A helical minibinder against a plant serine/threonine-protein kinase

The target is a serine/threonine-protein kinase from rosid plants, and its sequence here may cover just one domain. The site is a mostly helical surface of aromatic and aliphatic side chains bordered by charged ones.

Target sequence: MAGTQVDTLAACGQYAAFMTSCIVLQQSAEGLADILKNQRLSFQMWTNQIQEMLNSKKRGDAAFRSKDFANALSYYKQFINGGTMISPTVFARRCLCYLMSEMPQEALGDAMQAQVIAPEWPTAFYLQAAALFSLGMDNDAQESLKDGTSLETLRHRN

The binder has 71 residues and meets the site with two helices.

Starting sequence: SRRRRRLRAEIERPIARDARSTVEEIDELIEEVDDPDSGGRPPLKPEAKLKLFQRVDKLELQEDVAAYMRA

The two are predicted to dock like this:
């Protein structure tokens, strides 16, 4: 019984660390509820998928900083296509890759996704503006800058 | 080009400003979990680790954007 209680406490610590990682990459309480309802084997398979997706993001970020945007795009596509986690920063980073690859239409799509996922994040609006400027849509870009600035003002009101 | 120069000026400043706010949020989170009067600091709770990770991840992105805009 004592060894089982220690194993249970260690497993709870692992679940808490896993839930922390899941919240970073998922915004849905339903994902966490599914983990709590699943069999132990299903939980291990799910944590392996999350770890693989986090590794894809890590490799994407490393490629991005090395200015290897083709590989960065590939890694971010792997993350997004995995579908288990939803992250606004991965969409924002893929937006950057598209901007640096002179693909502003694709960049705009990803900036909009980041904005949908994190509607109170001013940087997503600024990235949308960058894509809109690259498309020659200057008025829409200025509107996006204004929206981002308004979010910052509202955030600091309190 | 002119458009690229304009994009750097129009985007870099707002993102750098938001990055400063993100740094302030990180500092506040560290202060919330760092209580020297508690008689020893336990490991960060998972919820606090998550909030800190999310803020650091956003900050790293903002810094990478600033580097792109300056180039």
């Amino acid at each position: 019984m004592a060894g089982t209680q220690v194993d249970t406490l260690a497993a709870c610590g692992q679940y808490a660390a896993f839930m922390t990682s899941c919240i970073v990459l998922q915004q849905s309480a339903e994902g966490l509820a599914d983990i709590l309802k699943n069999q132990r084997l299903s939980f291990q398979m799910w944590t392996n998928q999350i770890q693989e997706m986090l590794n894809s993001k890590k490799r994407g970020d490393a490629a991005f900083r090395s200015k290897d945007f083709a590989n960065a795009l590939s890694y971010y596509k792997q993350f997004i296509n995995g579908g288990t986690m939803i992250s606004p920063t991965v969409f924002a980073r893929r937006c950057l890759c598209y901007l640096m690859s002179e693909m502003p239409q694709e960049a705009l799509g990803d900036a909009m996704q980041a904005q949908v996922i994190a509607p109170e994040w001013p940087t997503a609006f600024y990235l949308q503006a960058a894509a809109l400027f690259s498309l020659g849509m200057d008025n829409d870009a200025q509107e996006s800058l204004k929206d981002g600035t308004s979010l910052e003002t509202l955030r600091h009101r309190n | 080009s002119r458009r690229r120069r304009r994009l750097r000026a129009e985007i870099e400043r707002p993102i750098a400003r938001d990055a400063r706010s993100t740094v302030e949020e990180i500092d506040e989170l560290i202060e919330e979990v760092d209580d020297p009067d508690s008689g020893g600091r336990p490991p960060l709770k998972p919820e606090a680790k998550l909030k800190l990770f999310q803020r650091v991840d956003k900050l790293e992105l903002q810094e990478d954007v600033a580097a792109y805009m300056r180039a």

Every structure described here, and every rise, fall or standstill in binding, is computed rather than measured. Each step is made on the best design so far, the working design, and is compared with it.

The first step is D18F+M69L. Binder D18, in the first helix, hydrogen-bonds to target T123 and pairs with target R155, while M69, in the second, has no lasting partner. The changes seem to hurt predicted binding severely. The binder docks differently, with F18 against target A92, L96, W121 and T123, which suggests that a polar anchor has been lost.

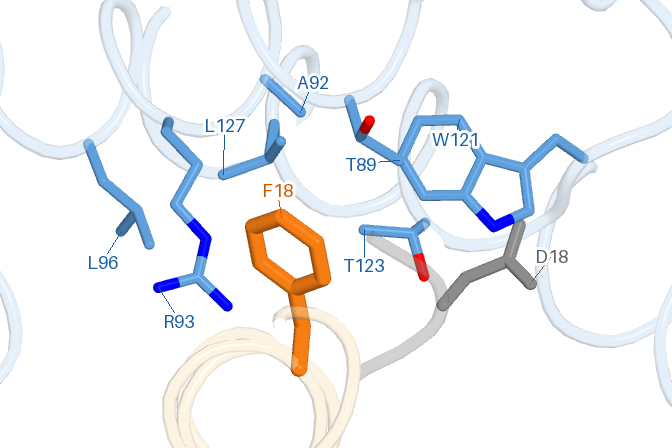
D18F near target L96, W121 and T123, with the old binder overlaid on the new pose, the old side chain gray, the new one orange and target residues blue. Here and below, any dashes link polar atoms that lie close in one sampled model; only those that persist from model to model count as bonds in the text.

V65K+M69Y alters the end of the second helix, where V65 rests on target L96 and M69 is free. In predicted binding, the variant is greatly impaired. No reliable bound arrangement emerges, possibly because lysine brings a charge to a nonpolar contact, though the tyrosine may contribute.

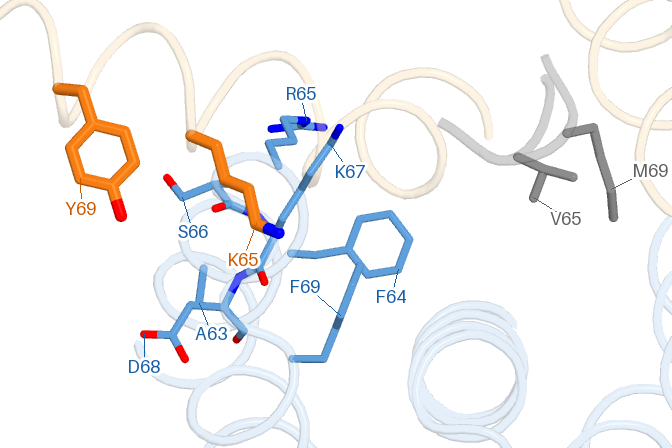
V65K+M69Y overlaid on the earlier pose, near target F64, R65 and K67.

D64F replaces a second-helix aspartate that lies against target F64 and forms salt bridges with target R65 and R93. With this change, the binder is expected to underperform the working design. It shifts, and the new ring finds no steady partner, so a rigid aromatic group may fit poorly here.

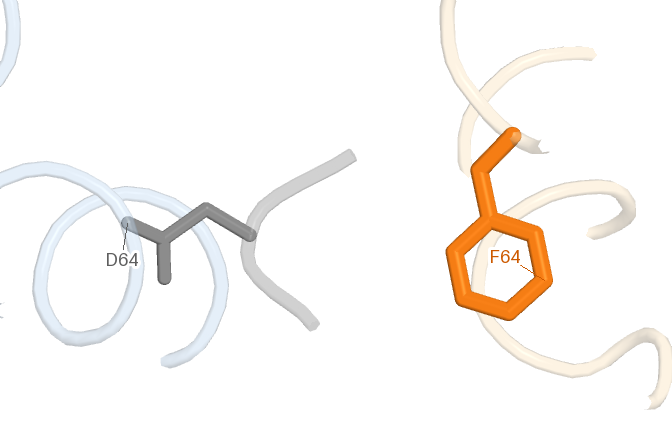
D64F with the old binder overlaid on the new pose and no target residue close enough to draw.

L7Q changes a first-helix leucine that touches target A130 and F133. Judged against the working design, it confers improved predicted binding and is carried forward. Glutamine stays against target F133 and adds a hydrogen bond to target D138, while binder E10 trades target F133 for a hydrogen bond to target Q142. An amide on a short hydrocarbon stem probably suits this border between nonpolar and charged surface.

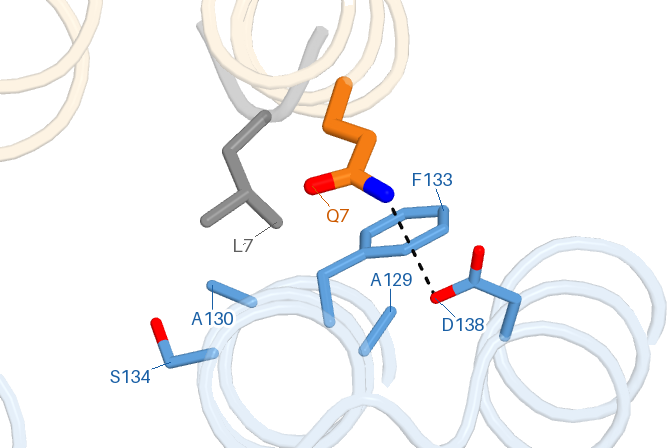
L7Q beside target A130, F133 and D138.

R4N+R17Q replaces two first-helix arginines, paired respectively with target E102 and E152. The combination is a predicted loss for binding. N4 has no regular partner, while Q17 touches target E152 and hydrogen-bonds to target H156. These neutral contacts apparently fail to make up for the salt bridges, although the cost cannot be assigned to either change.

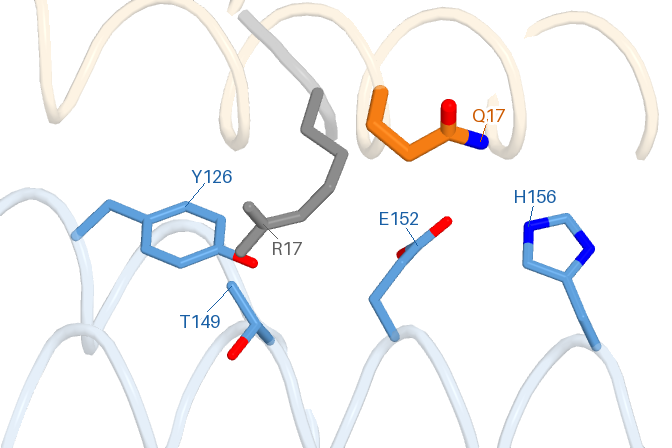
R17Q among target Y126, E152 and H156.

E25F+D64G removes an acid from each helix: E25 pairs with target R155, and D64 meets target F64 and R93. This appears to damage modelled binding badly. The binder sits differently, with F25 unengaged and G64 only grazing target L96. Lost contacts and glycine's tendency to loosen helices could both play a part.

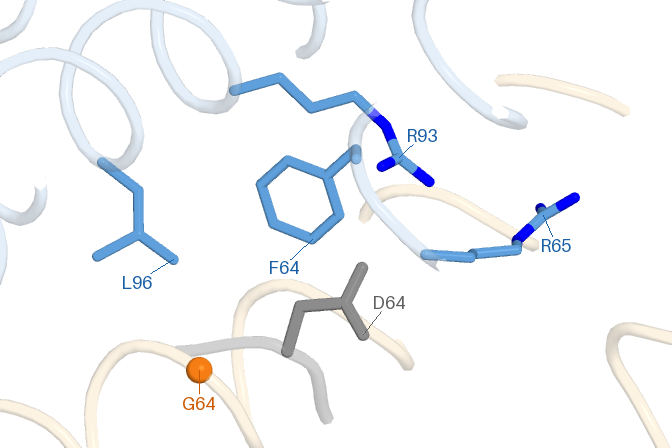
D64G near target F64, R93 and L96.

L61V+Y68W changes the nonpolar face of the second helix, where L61 nestles against target A92, R93 and W121, and Y68 against target L96 and M100. Computed binding is much poorer, and the binder cannot be placed with confidence. A shorter, branched residue and a larger ring may together spoil the fit, even though both are hydrophobic.

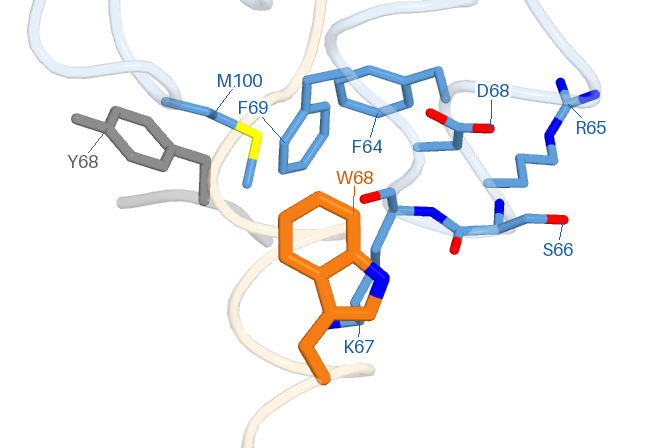
Y68W overlaid on the earlier pose, near target F64, F69 and M100.

P14L+I15V changes first-helix neighbours that both touch target Y126. With this pair, the binder is predicted to outbind the working design, and both changes are kept alongside L7Q. Each residue still meets target Y126, and L14 also reaches target L145. Wider packing and a more regular helix without proline plausibly outweigh the polar contacts lost at binder E10 and E60, but neither change is tested alone.

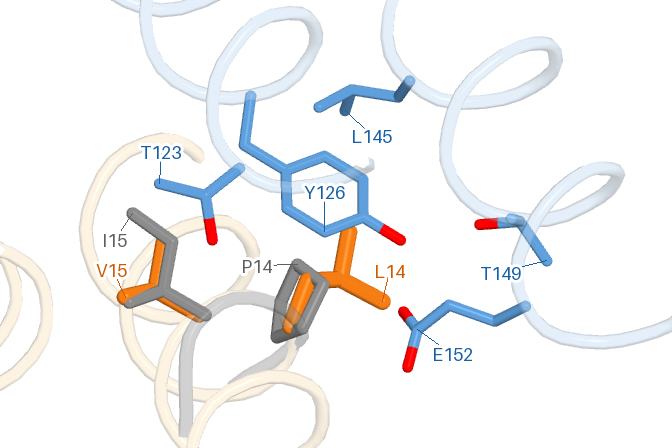
P14L+I15V beside target Y126 and L145.

Q54L alters a second-helix residue with no persistent target contact. Relative to the working design, it makes little predicted difference and is not kept. The leucine is just as unengaged, so its hydrophobic surface presumably goes unused.

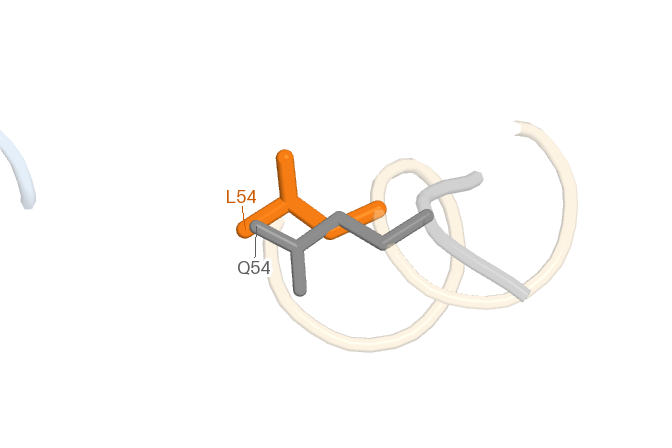
Q54L, with no target residue near enough to show.

E25D shortens a first-helix acid that now only brushes target R155. It is computed to be binding-neutral and is set aside. D25 forms a salt bridge with that arginine as binder D18 loses its own, which looks like an even exchange.

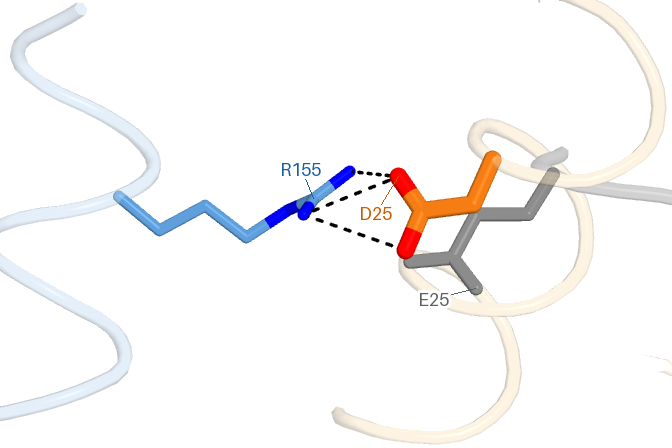
E25D beside target R155.

K58M replaces a second-helix lysine lying against target T89 and W121. It seems not to matter for predicted binding, and lysine stays. Methionine touches the same residues, suggesting that the contact depends on the chain more than the charge.

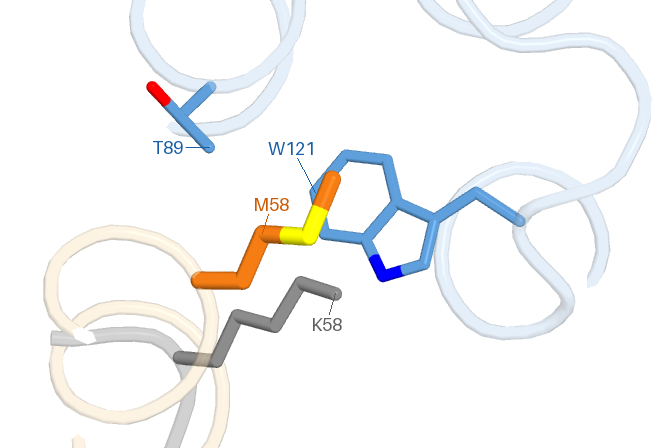
K58M against target T89 and W121.

F53A+D64F removes a second-helix ring that rests on target L54, along with the aspartate paired with target R65 and R93. The variant's modelled binding is impaired. Binder A53 meets target A16, and the new phenylalanine lies against target D61, F64, R65 and R93, but binder Q62 and V65 part from target T123 and L127. The shifted helix may give up more than it gains.

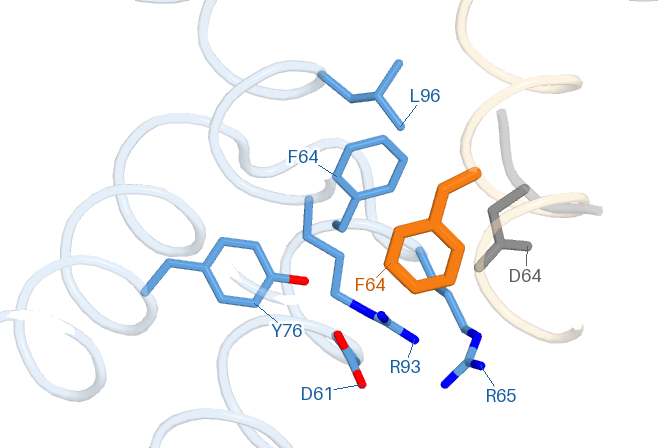
D64F near target F64, R65 and R93, with the old binder overlaid on the new pose.

R3K changes a residue early in the first helix that pairs with target D138. The binder is expected to track the working design closely, and the change is not adopted. Lysine makes the same salt bridge, so either positive group appears to serve.

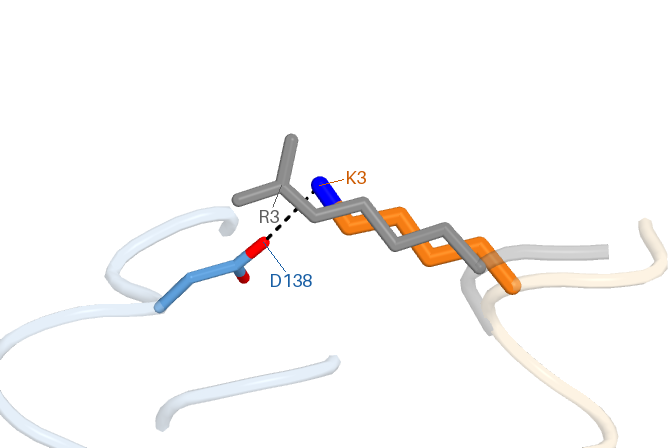
R3K beside target D138.

E60R reverses a second-helix charge that sits near target D61, at a residue joined to target R93 by a backbone hydrogen bond. Against the working design, it confers sharply diminished predicted binding. R60 lies close to target R65, and repulsion in this arginine-bearing patch is a likely cause.

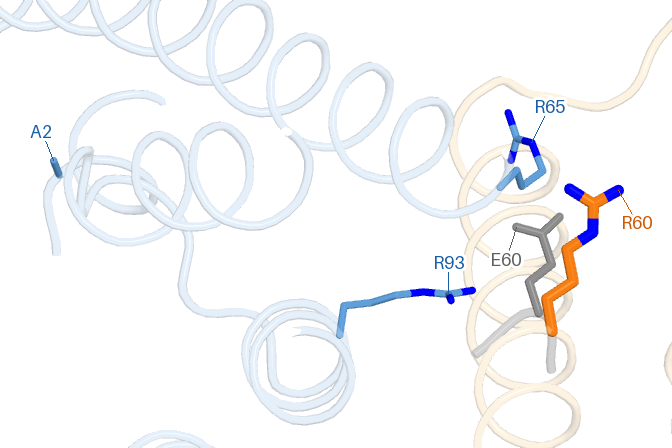
E60R near target R65 and R93.

E24R+K58M combines a charge reversal at a first-helix position that has no stable partner with the earlier swap beside target T89 and W121. The pair is neutral for predicted binding and is left behind. R24 stays free and M58 preserves the packing, while a salt bridge from binder E25 to target R155 brings no evident benefit.

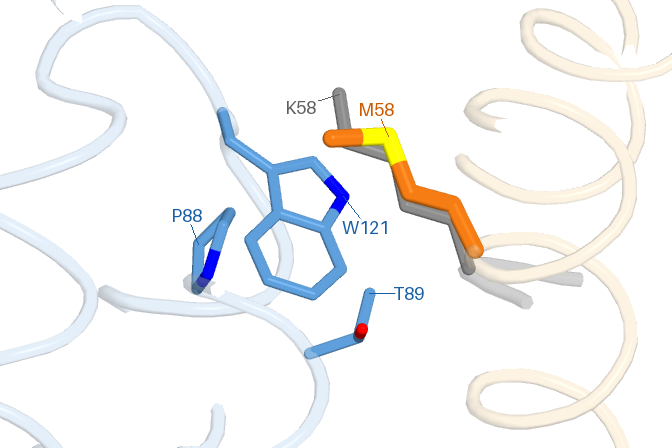
K58M near target P88, T89 and W121.

Q7I+I11R alters Q7, which meets target F133 and D138, and I11, which covers target A129, A130 and F133. The changes look very harmful to computed binding, and no dependable complex is found. Arginine is probably hard to bury on that nonpolar patch, and isoleucine cannot supply the glutamine's hydrogen bond.

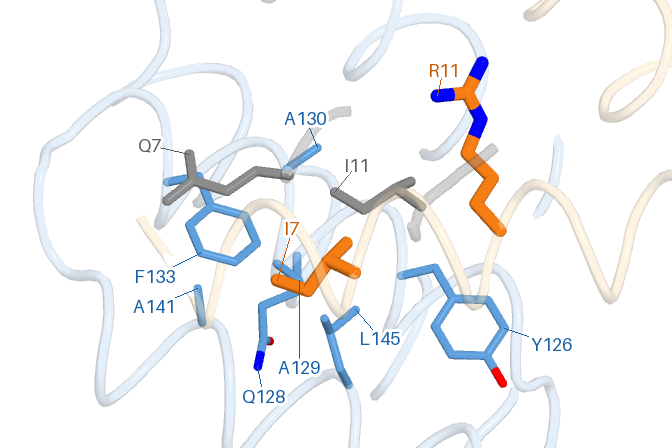
Q7I+I11R overlaid on the earlier pose, near target A129, A130 and F133.

E10I+D18Y replaces E10, now against target L145, and the aspartate held by target T123 and R155. Predicted binding is heavily impaired, and the binder's position is uncertain. Both aromatic replacements of binder D18 thus accompany large losses, hinting that its small polar group matters, though each comes with a second change.

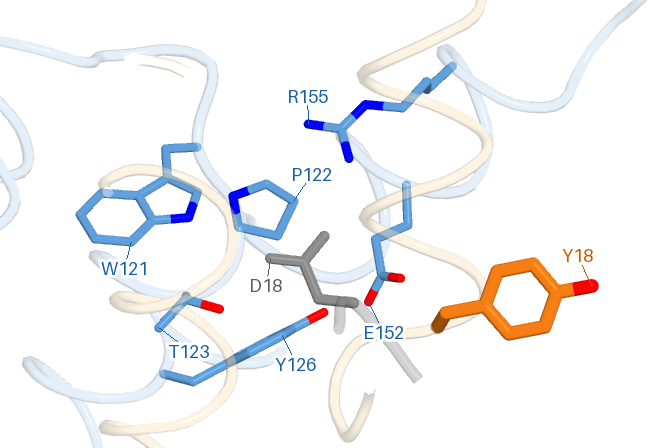
D18Y overlaid on the earlier pose, near target P122, T123 and R155.

K49R+D64L changes an unengaged second-helix lysine and the aspartate that meets target F64, R65 and R93. With both included, the binder is predicted to roughly match the working design, which stands. R49 remains free, binder L64 rests on target F64, and binder D57 and E60 form salt bridges with target R93. These neighbouring acids may compensate for the missing aspartate.

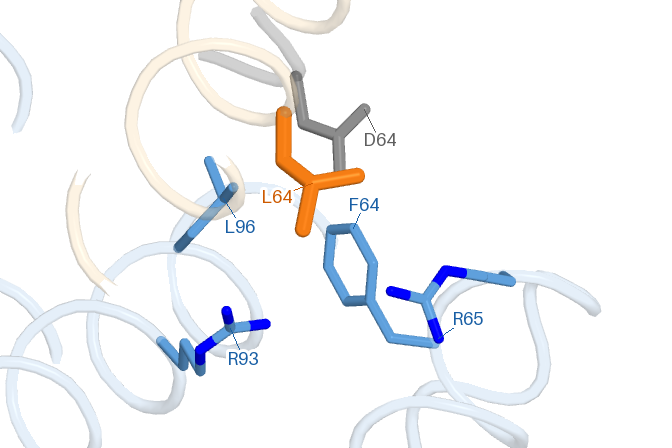
D64L among target F64, R65 and R93.

E60M+D64M removes two second-helix acids that both engage target R93. It is a large predicted loss for binding. M60 scarcely reaches that arginine, M64 lies against target F64 and R93, and binder I11 and Q62 separate from target F133 and T123. The target's basic patch may tolerate losing one opposing acid more readily than two.

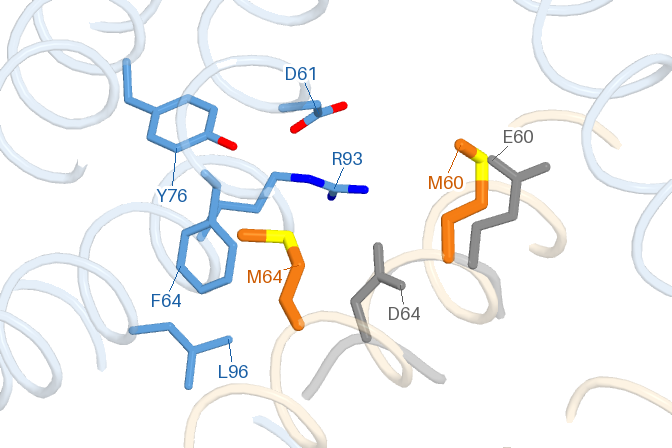
E60M+D64M near target D61, F64 and R93, with the old binder overlaid on the new pose.

The best design overall carries L7Q+P14L+I15V. It is predicted to bind far better than the starting design, and its interface is modelled with confidence.

Final sequence: SRRRRRQRAEIERLVARDARSTVEEIDELIEEVDDPDSGGRPPLKPEAKLKLFQRVDKLELQEDVAAYMRA

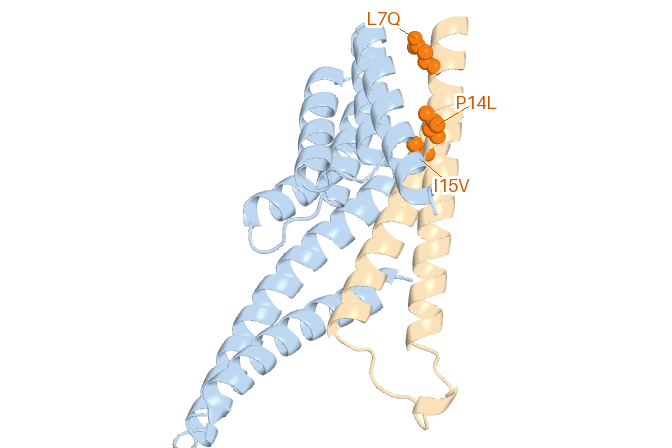
The final complex, with the target pale blue, the binder pale orange and the side chains changed by L7Q+P14L+I15V as orange spheres.

On the binder's first helix, the predictions favor a nonpolar centre with polar edges. Aliphatic I11, L14 and V15 cover the target surface around Y126, F133 and L145. On one side, glutamine at binder position 7 and either arginine or lysine at position 3 reach target D138. On the other, binder R17 pairs with target E152, and a small acid at position 18 holds target T123 and R155.

On the second helix, they favor keeping binder L61, V65 and Y68 against target W121, L96 and M100, with a long side chain, charged or not, at position 58. Acids at binder positions 57, 60 and 64 face target K57, R65 and R93, although leucine is tolerated at 64 when the other two remain.

The predictions argue most directly against arginine at binder position 60 and phenylalanine at 64. Combined changes also caution against positive charges at 11 or 65, aromatic rings at 18, resizing 61 and 68 together, and removing both arginines at 4 and 17 or both acids at 60 and 64.